Redesigning a nanobody against Cas2

The target is the CRISPR-associated protein Cas2: MKMNTILISYDLRAPGKDYPKLKSHLESYGNWAKPLESVWLIRTALTAVQVRDAAKNNVDQNDKIFAVDITSKESAWNNLSNDVSQWIQSNWK

The starting binder is a nanobody (VHH): DVQLVESGGGLVQPGGSLRLSCAASGDISRFGETGWYRQAPGKQRELVATIFKSGVTVYADSVKGRFTISRDNAKNTVYLQMNSLRPEDTAVYYCNAYRATSPRPTDEYWGQGTLVTVSS

Here is the predicted structure of the unmutated complex.
């Protein structure tokens, strides 16, 4: 089965209003990590377009969302938690 | 600790309909993501439809407009209504569920599959 690693990031104009819904939605994926405040990594059978479309249901028209399929692309990081680092090592290819 | 059991598969003619059920042995309200996958002979297992705890749904392009996924937390069941069936929909259909967890390996559950055959 083809599994993708999707990076999704956002810029919320009214985070007190929109973020609780978006956070709850993103946490409902079975397999995710959150390396940065506005960046999530999702291991899923969905495409980047599908991940973006599902996330749109939880934000306002003024919010910015960016999703990209980064499966098997070279990655590097500094000062991420052990849990996130292990997740990346296990969920990339 | 949770079992998923699919039912409702069978033989149907092109253009026909089937409703698949996925009964969980535990409380499905704990699962953030539930869905249906299928595997045709000689092919990889592929996504058919996903429904999130929030009610958001996602469909493969090949089934949009024909299939509908739904979830009934009171009955601990996920459904797949399949209309306008085609021979290329012939496959073993698997139910799948994930618990949403913090960044670590999550609990992933699969059913045993139910066979759908679309043929004259």
């Amino acid at each position: 089965m083809k599994m993708n690693t999707i990076l999704i990031s956002y810029d919320l104009r009214a985070p007190g209003k929109d973020y609780p819904k978006l956070k709850s939605h993103l946490e409902s994926y079975g397999n995710w990590a959150k390396p940065l405040e506005s960046v999530w990594l999702i291991r899923t059978a969905l495409t980047a377009v599908q991940v973006r479309d599902a996330a749109k249901n939880n934000v306002d028209q003024n919010d910015k969302i960016f999703a990209v399929d980064i499966t098997s692309k070279e990655s590097a990081w500094n000062n991420l938690s052990n849990d996130v680092s292990q997740w990346i090592q296990s969920n990339w290819k | 600790d949770v079992q998923l059991v699919e039912s409702g598969g069978g033989l149907v003619q092109p253009g026909g309909s089937l409703r698949l059920s996925c009964a969980a042995s535990g409380d499905i309200s704990r699962f953030g993501e539930t869905g249906w996958y299928r595997q045709a002979p000689g092919k990889q297992r592929e996504l058919v439809a996903t429904i999130f705890k929030s009610g958001v749904t996602v469909y493969a392009d090949s089934v949009k407009g024909r299939f509908t996924i739904s979830r009934d937390n009171a009955k601990n069941t996920v459904y797949l209504q399949m209309n306008s069936l085609r021979p290329e929909d012939t496959a073993v259909y698997y139910c799948n569920a994930y618990r949403a967890t913090s960044p670590r390996p999550t609990d992933e559950y699969w059913g045993q599959g139910t066979l759908v055959t679309v043929s004259s």

The site on Cas2 includes a helix carrying H25, E27, S28 and Y29, which leads through G30 into a strand with N31 and W32. Around these lie M1, A45, L46 and helical residues including Q50, A54, N57, N58, D83 and W87. Numbering is sequential along each chain, with no antibody scheme, and residues are the binder's unless marked as Cas2 or target. Nothing here is measured: all structures and binding effects are computational predictions.

Round 1 makes S102T in CDR3, which is expected to make no real difference. Serine only grazes target W32 and threonine only grazes target G30, so the added methyl seems to have little to rest against. S102 stays.

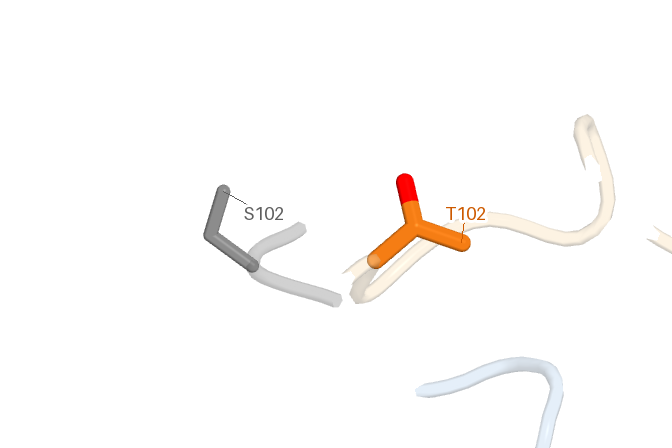
S102T, with the old binder laid onto the new pose and no target residue near enough to draw; close-ups show old side chains in gray, new ones in orange and target residues in blue. Throughout, dashed lines are the polar contacts of just the one model drawn; the text follows the consensus of the predictions, so the two can differ.

Round 2 tries S102Y, and predicted binding is again about level. The ring lies against target W32 and A33, but P103 loses its contact with target W32 and framework R45 leaves target M1. The gains and losses may cancel, and the change is not kept.

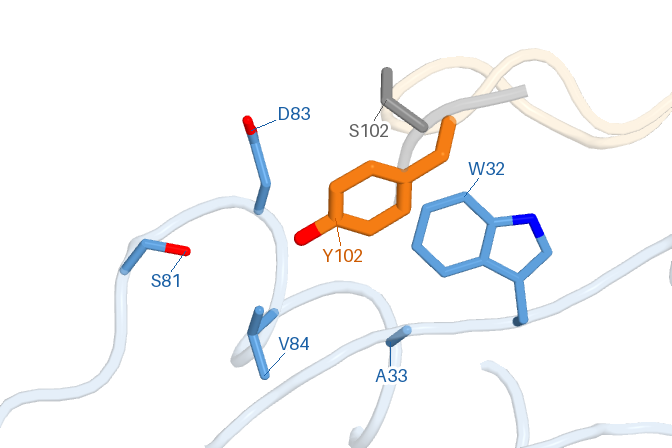
S102Y beside target W32, A33 and D83.

In round 3, F52L in CDR2 is expected to hurt badly. Phenylalanine sits among target H25, S28, Y29 and L46, and of these leucine keeps only Y29. E33 also trades its hydrogen bonds to target S28 and G30 for ones to target T44 and A45. The broad, flat ring probably fills this patch in a way a branched side chain cannot, and F52 stays.

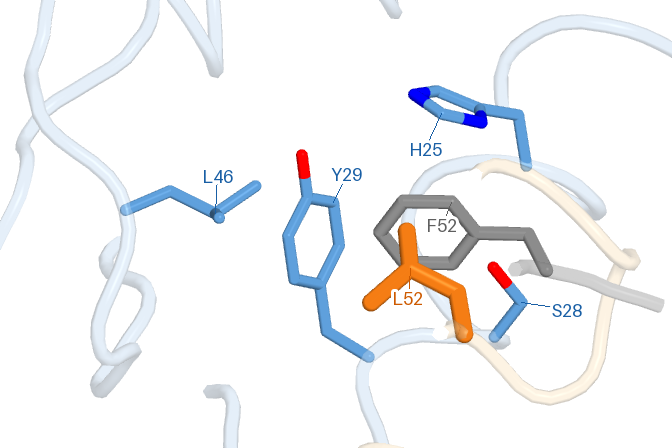
F52L among target H25, S28, Y29 and L46.

Round 4 combines R99K, P103V and D107P in CDR3, with no expected effect on binding. Positions 99 and 107 have no stable hold on Cas2 before or after, and valine gives up proline's contact with target W32, which suggests that contact matters little. None is carried forward.

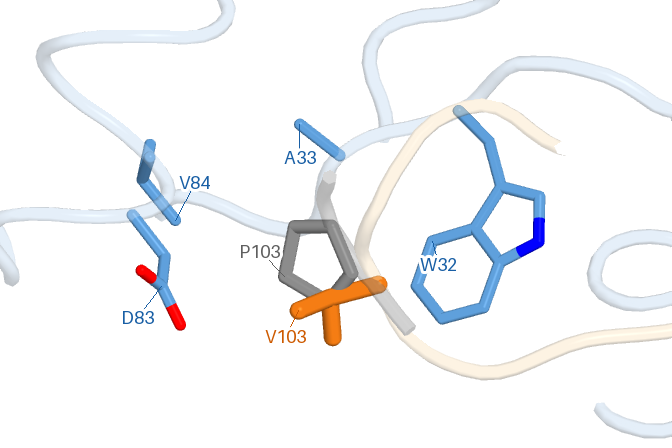
P103V near target W32, A33, D83 and V84.

F52H, in round 5, is expected to hurt greatly and is dropped. The binder can no longer be placed reliably on Cas2, so there are no new contacts to read. Histidine is smaller and more polar than phenylalanine, and being aromatic is apparently not enough.

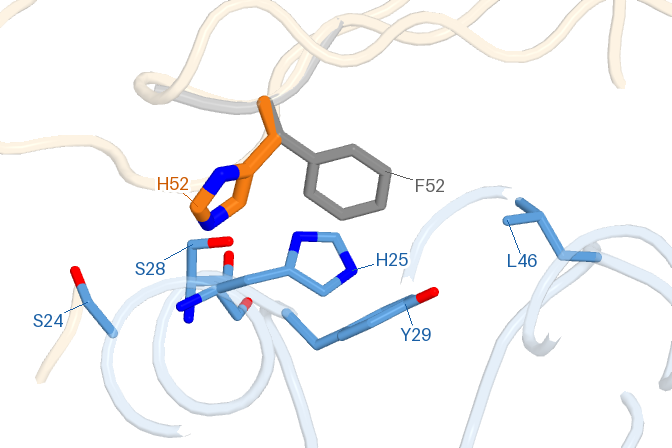
F52H laid onto the earlier pose, with target H25, S28, Y29 and L46.

Round 6 brings T101S, S102T, R104G and T106G into CDR3, and together they are expected to help. Where R104 only brushed target W87, G104 makes a backbone-to-backbone hydrogen bond with target W32. G106 gives up threonine's packing against target G30 and N31 and bonds to that G30 through its backbone, while P105 settles against target N31. S101 still has no steady contact, and position 102 remains marginal. The glycines plausibly let the loop's main chain approach the target strand, though no single change can be credited. All four enter the best design so far.

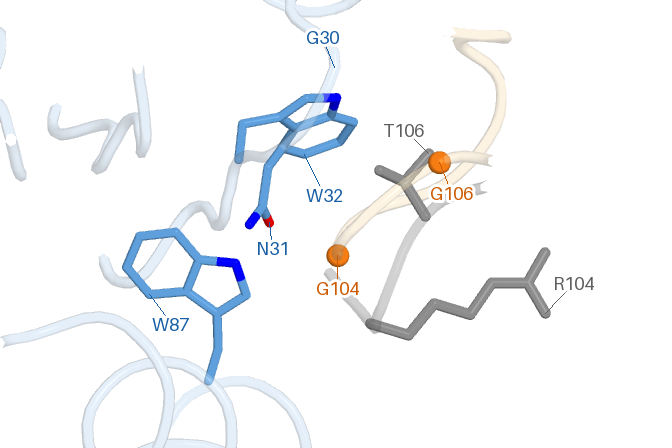
R104G and T106G with target G30, N31, W32 and W87.

Round 7 changes CDR1 with F31I, G32A and E33L, a set expected to hurt severely. A32 now rests on target S28 and L33 on target Y29, while position 31 stays out of contact. The hydrogen bonds from E33 to the backbone of target S28 and G30 disappear, and the packing of F52 and P105 is disturbed. The added hydrophobic contact seems a poor trade, and the set is discarded.

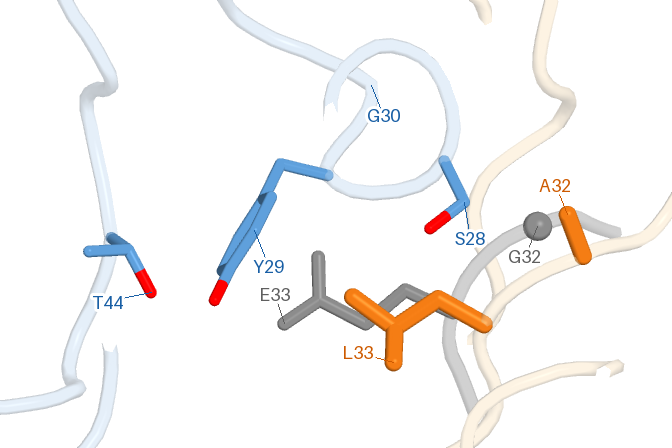
E33L and G32A beside target S28, Y29, G30 and T44.

G32A, F52M and P105Q, in round 8, are also expected to hurt a great deal and are not kept. No dependable complex emerges. Losing the ring against target H25, S28 and Y29 is a reasonable suspect, but the other changes could contribute.

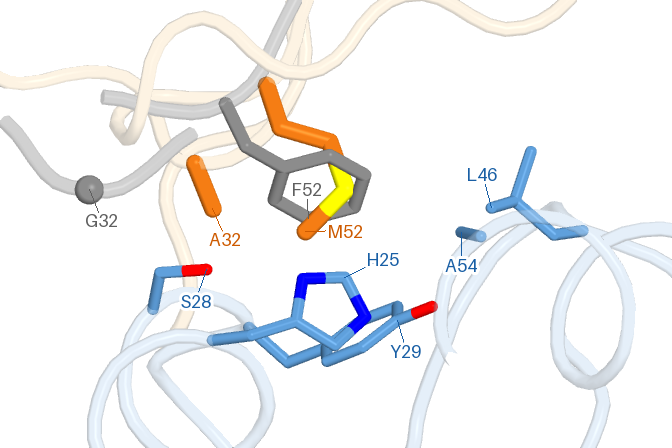
F52M and G32A with target H25, S28, Y29 and L46.

Round 9 makes G32T, E33D and S54Q, and the expected harm is again large. The binding geometry is too uncertain to interpret. Threonine might crowd the spot where glycine skims target S28, or the shorter aspartate might miss the bond to target G30. The round 6 design stands.

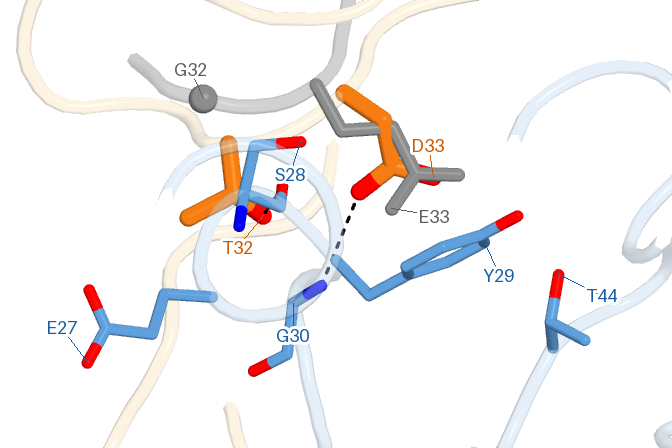
E33D and G32T near target E27, S28, Y29 and G30.

In round 10, V56T, Y98I, R99L and P105N are expected to hurt. In CDR2, V56 lay against target A54 and N57, whereas T56 contacts target H25 and A54 and hydrogen-bonds to target N58. N105 bonds to target N31 and N91, and I98 and L99 lie by target G30. However, the backbone bonds from E33 to target S28 and from G104 to target W32 are lost. The new polar contacts may not repay those losses and the cost of shedding water. The set is dropped.

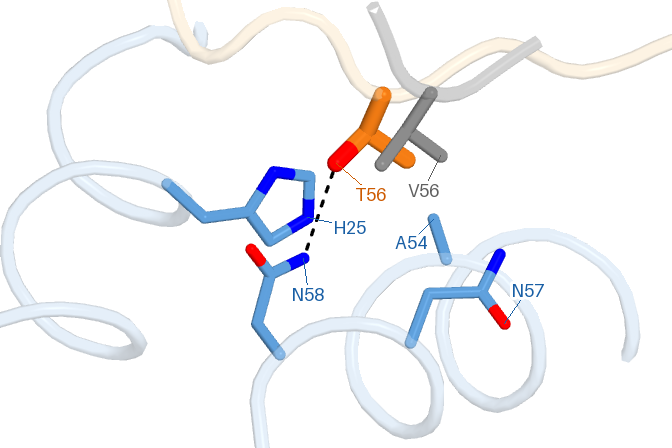
V56T among target H25, A54, N57 and N58.

Round 11 joins Y98I with P103T and P105R, and this combination is expected to help. Proline at 105 rested on target N31; arginine makes a main-chain hydrogen bond with target G30, bonds to the backbone of target D83 and lies against target W87. S101 gains a backbone bond to target E27. Meanwhile I98 and T103 touch Cas2 more lightly than their predecessors, E33 loses its hydrogen bonds, and F52 swaps target S28 for L46. Arginine offers long reach and the backbone NH that proline lacks, which may help reseat the loop, although its effect is not isolated. All three are carried forward.

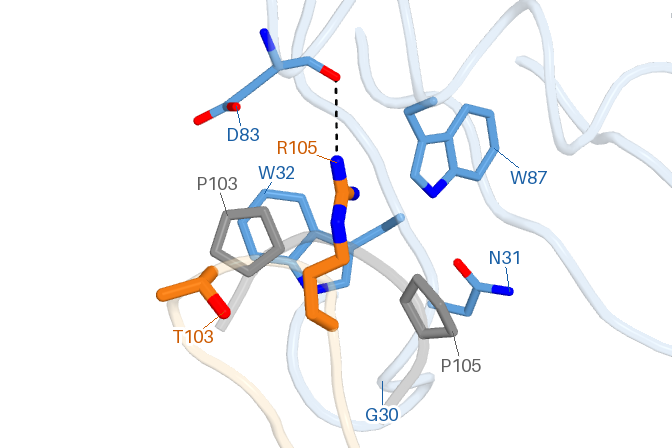
P105R and P103T with target G30, W32, D83 and W87.

Round 12 tries E33S, V56T, V58L and R99K, which are expected to hurt and are left behind. L58 keeps valine's contacts with target L46 and Q50 and adds target A54, while F52 shifts from target L46 to A54. The other positions change little. A polar hydroxyl may suit position 56 less than a methyl, but the contacts give no clear explanation.

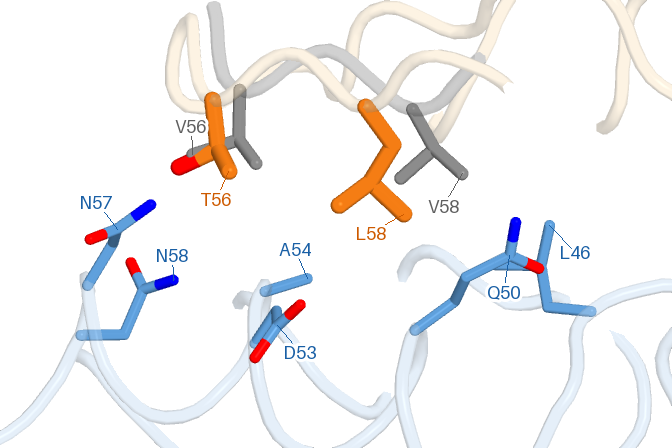
V58L and V56T beside target L46, Q50, A54 and N57.

With G32K, Y59R and G104L, round 13 is expected to hurt sharply. The variant has no trustworthy placement on Cas2 and is rejected. Bulky residues replace two glycines, including the one bonded to target W32, so crowding or backbone strain is plausible.

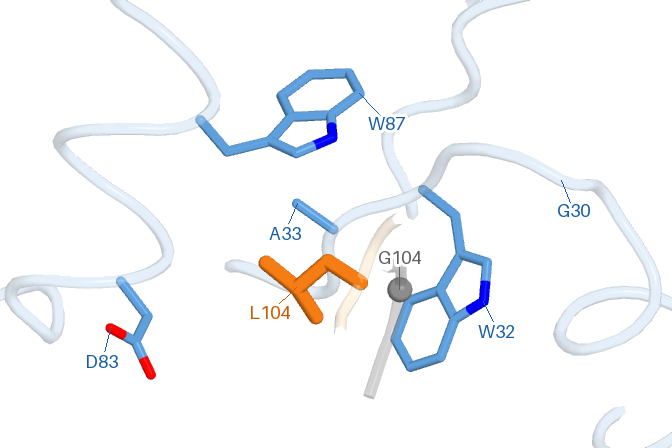
G104L near target G30, W32, D83 and W87.

Round 14 makes F52S alone, which is expected to hurt heavily. Phenylalanine was lying against target H25, Y29 and L46, and the small, polar serine holds none of them. R45 also loses target M1. This again points to a need for a large hydrophobic surface, and F52 remains.

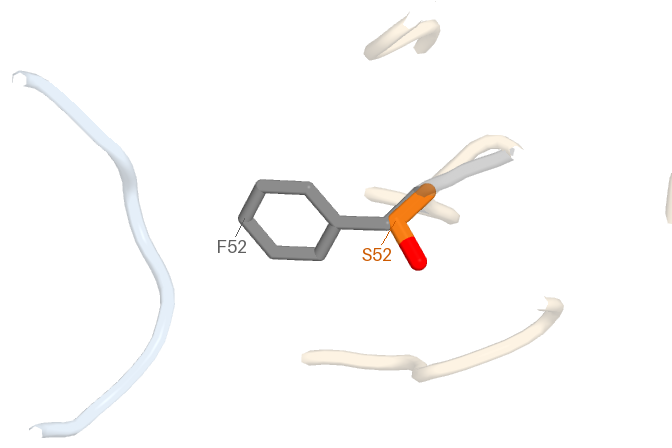
F52S, with the old binder laid onto the new pose and no target residue close enough to show.

In round 15, S54E in CDR2 is expected to help. Serine had no lasting contact, whereas glutamate lies along target H25 and hydrogen-bonds to both it and target N58. Nearby F52 regains target S28. The longer side chain seems to span the gap, with a carboxylate well suited to accepting hydrogen bonds from histidine and asparagine. As a lone change it earns the credit, and it joins the best design so far.

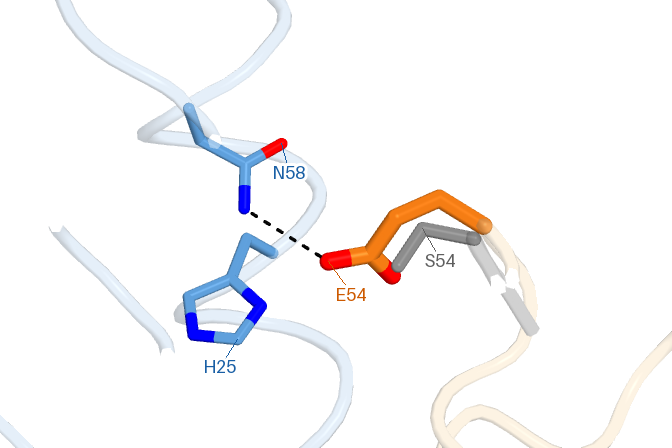
S54E with target H25 and N58.

A100D, T102P and G104V make up round 16 and are expected to hurt badly. Positions 100 and 102 still only skim the region around target E27. V104 loses glycine's backbone bond to target W32, and R105 loses its own to target G30. A branched valine or rigid proline may keep the loop from following the strand. None is kept.

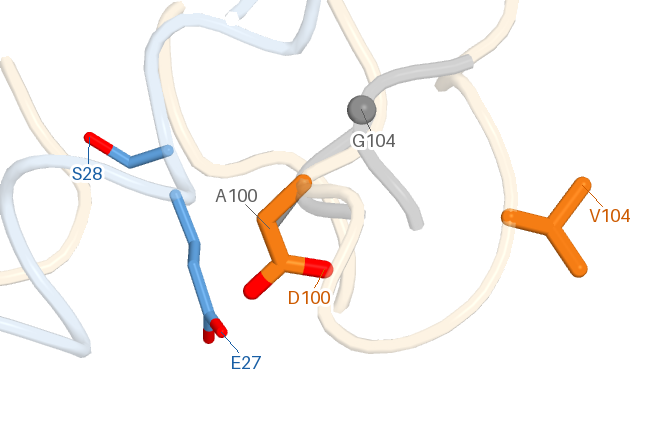
G104V and A100D, with the old binder laid onto the new pose, near target E27 and S28.

Round 17 introduces G32Q, F52L, Y59F and R99H, and the expected damage is severe. No reliable binding mode is found, and the set is dropped. F52L was already costly alone, so it is a likely contributor.

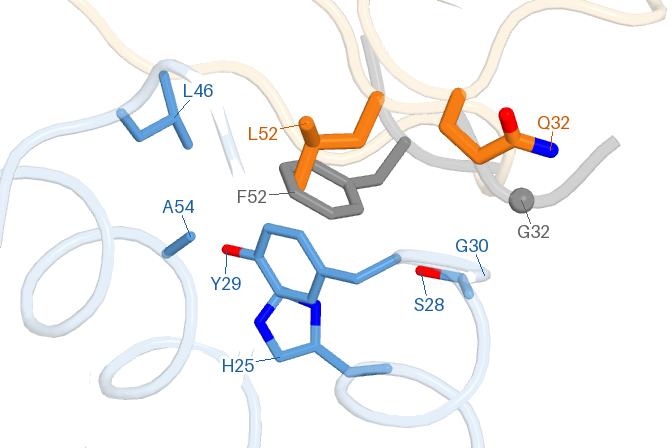
F52L and G32Q among target H25, S28, Y29 and L46.

In round 18, F52P, E54D, G104E and R105K are expected to hurt greatly and are discarded. They remove the ring, shorten the acid that reaches target H25 and N58, add bulk beside target W32, and replace an arginine that now forms a salt bridge with target D83. The modelled complex is too uncertain to divide the blame.

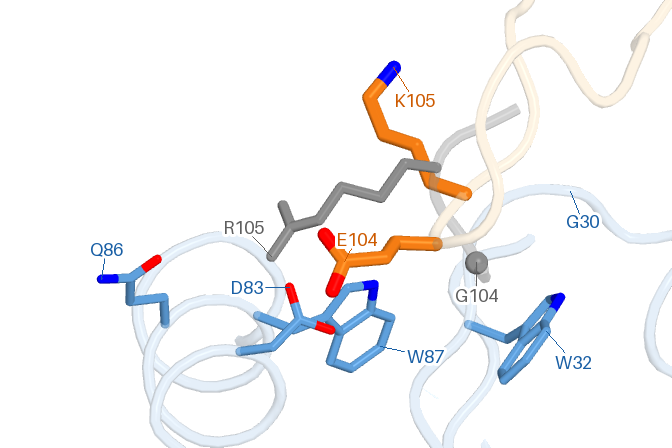
G104E and R105K laid onto the earlier pose, with target G30, W32, D83 and W87.

Round 19 makes E33R, F52M and I98A, which together are expected to hurt. R33 hydrogen-bonds to the backbone of target S28 and Y29, and M52 keeps target H25, S28 and Y29. But methionine misses target L46, and A98 only grazes target Y29. The new bonds apparently do not offset the thinner packing, and the set is not adopted.

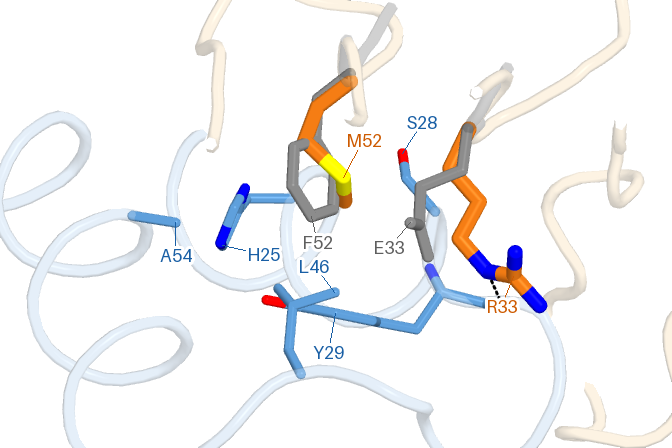
F52M and E33R beside target H25, S28, Y29 and L46.

The best design overall comes from round 15 and carries S54E, Y98I, T101S, S102T, P103T, R104G, P105R and T106G. It is predicted to bind far better than the start, with a confidently modelled interface.

Its sequence is: DVQLVESGGGLVQPGGSLRLSCAASGDISRFGETGWYRQAPGKQRELVATIFKEGVTVYADSVKGRFTISRDNAKNTVYLQMNSLRPEDTAVYYCNAIRASTTGRGDEYWGQGTLVTVSS

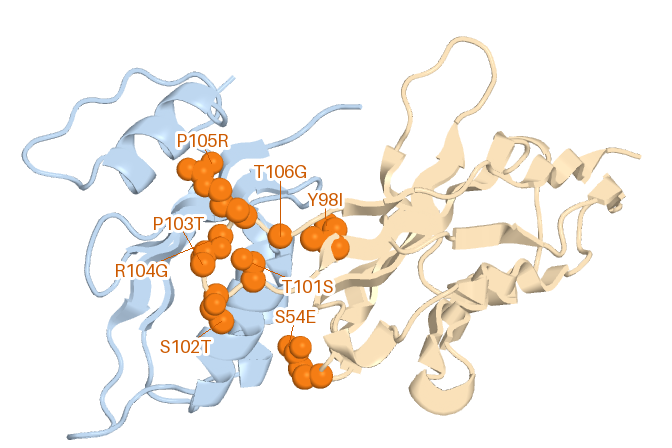
The whole final complex, with Cas2 pale blue, the binder pale orange and side chains that differ from the start as orange spheres.

For this target, the predictions favor phenylalanine at binder position 52, against target H25, S28, Y29 and L46, and glutamate at 54 to reach target H25 and N58. Valines at 56 and 58 cover the neighbouring surface, while framework Y37, R45, L47 and W110 cover target M1, A45 and L46. In CDR3 they favor a loop that binds largely through its backbone to target E27, G30 and W32, with serine at 101, glycines at 104 and 106, and an arginine at 105 that also pairs with target D83.

They argue against smaller or more polar residues at 52. Every set that replaces G32 or G104 also fares far worse, though neither replacement is tested alone. Extra side-chain contacts are no guarantee of better predicted binding, particularly when they come at the expense of the F52 packing or the backbone bonds of CDR3.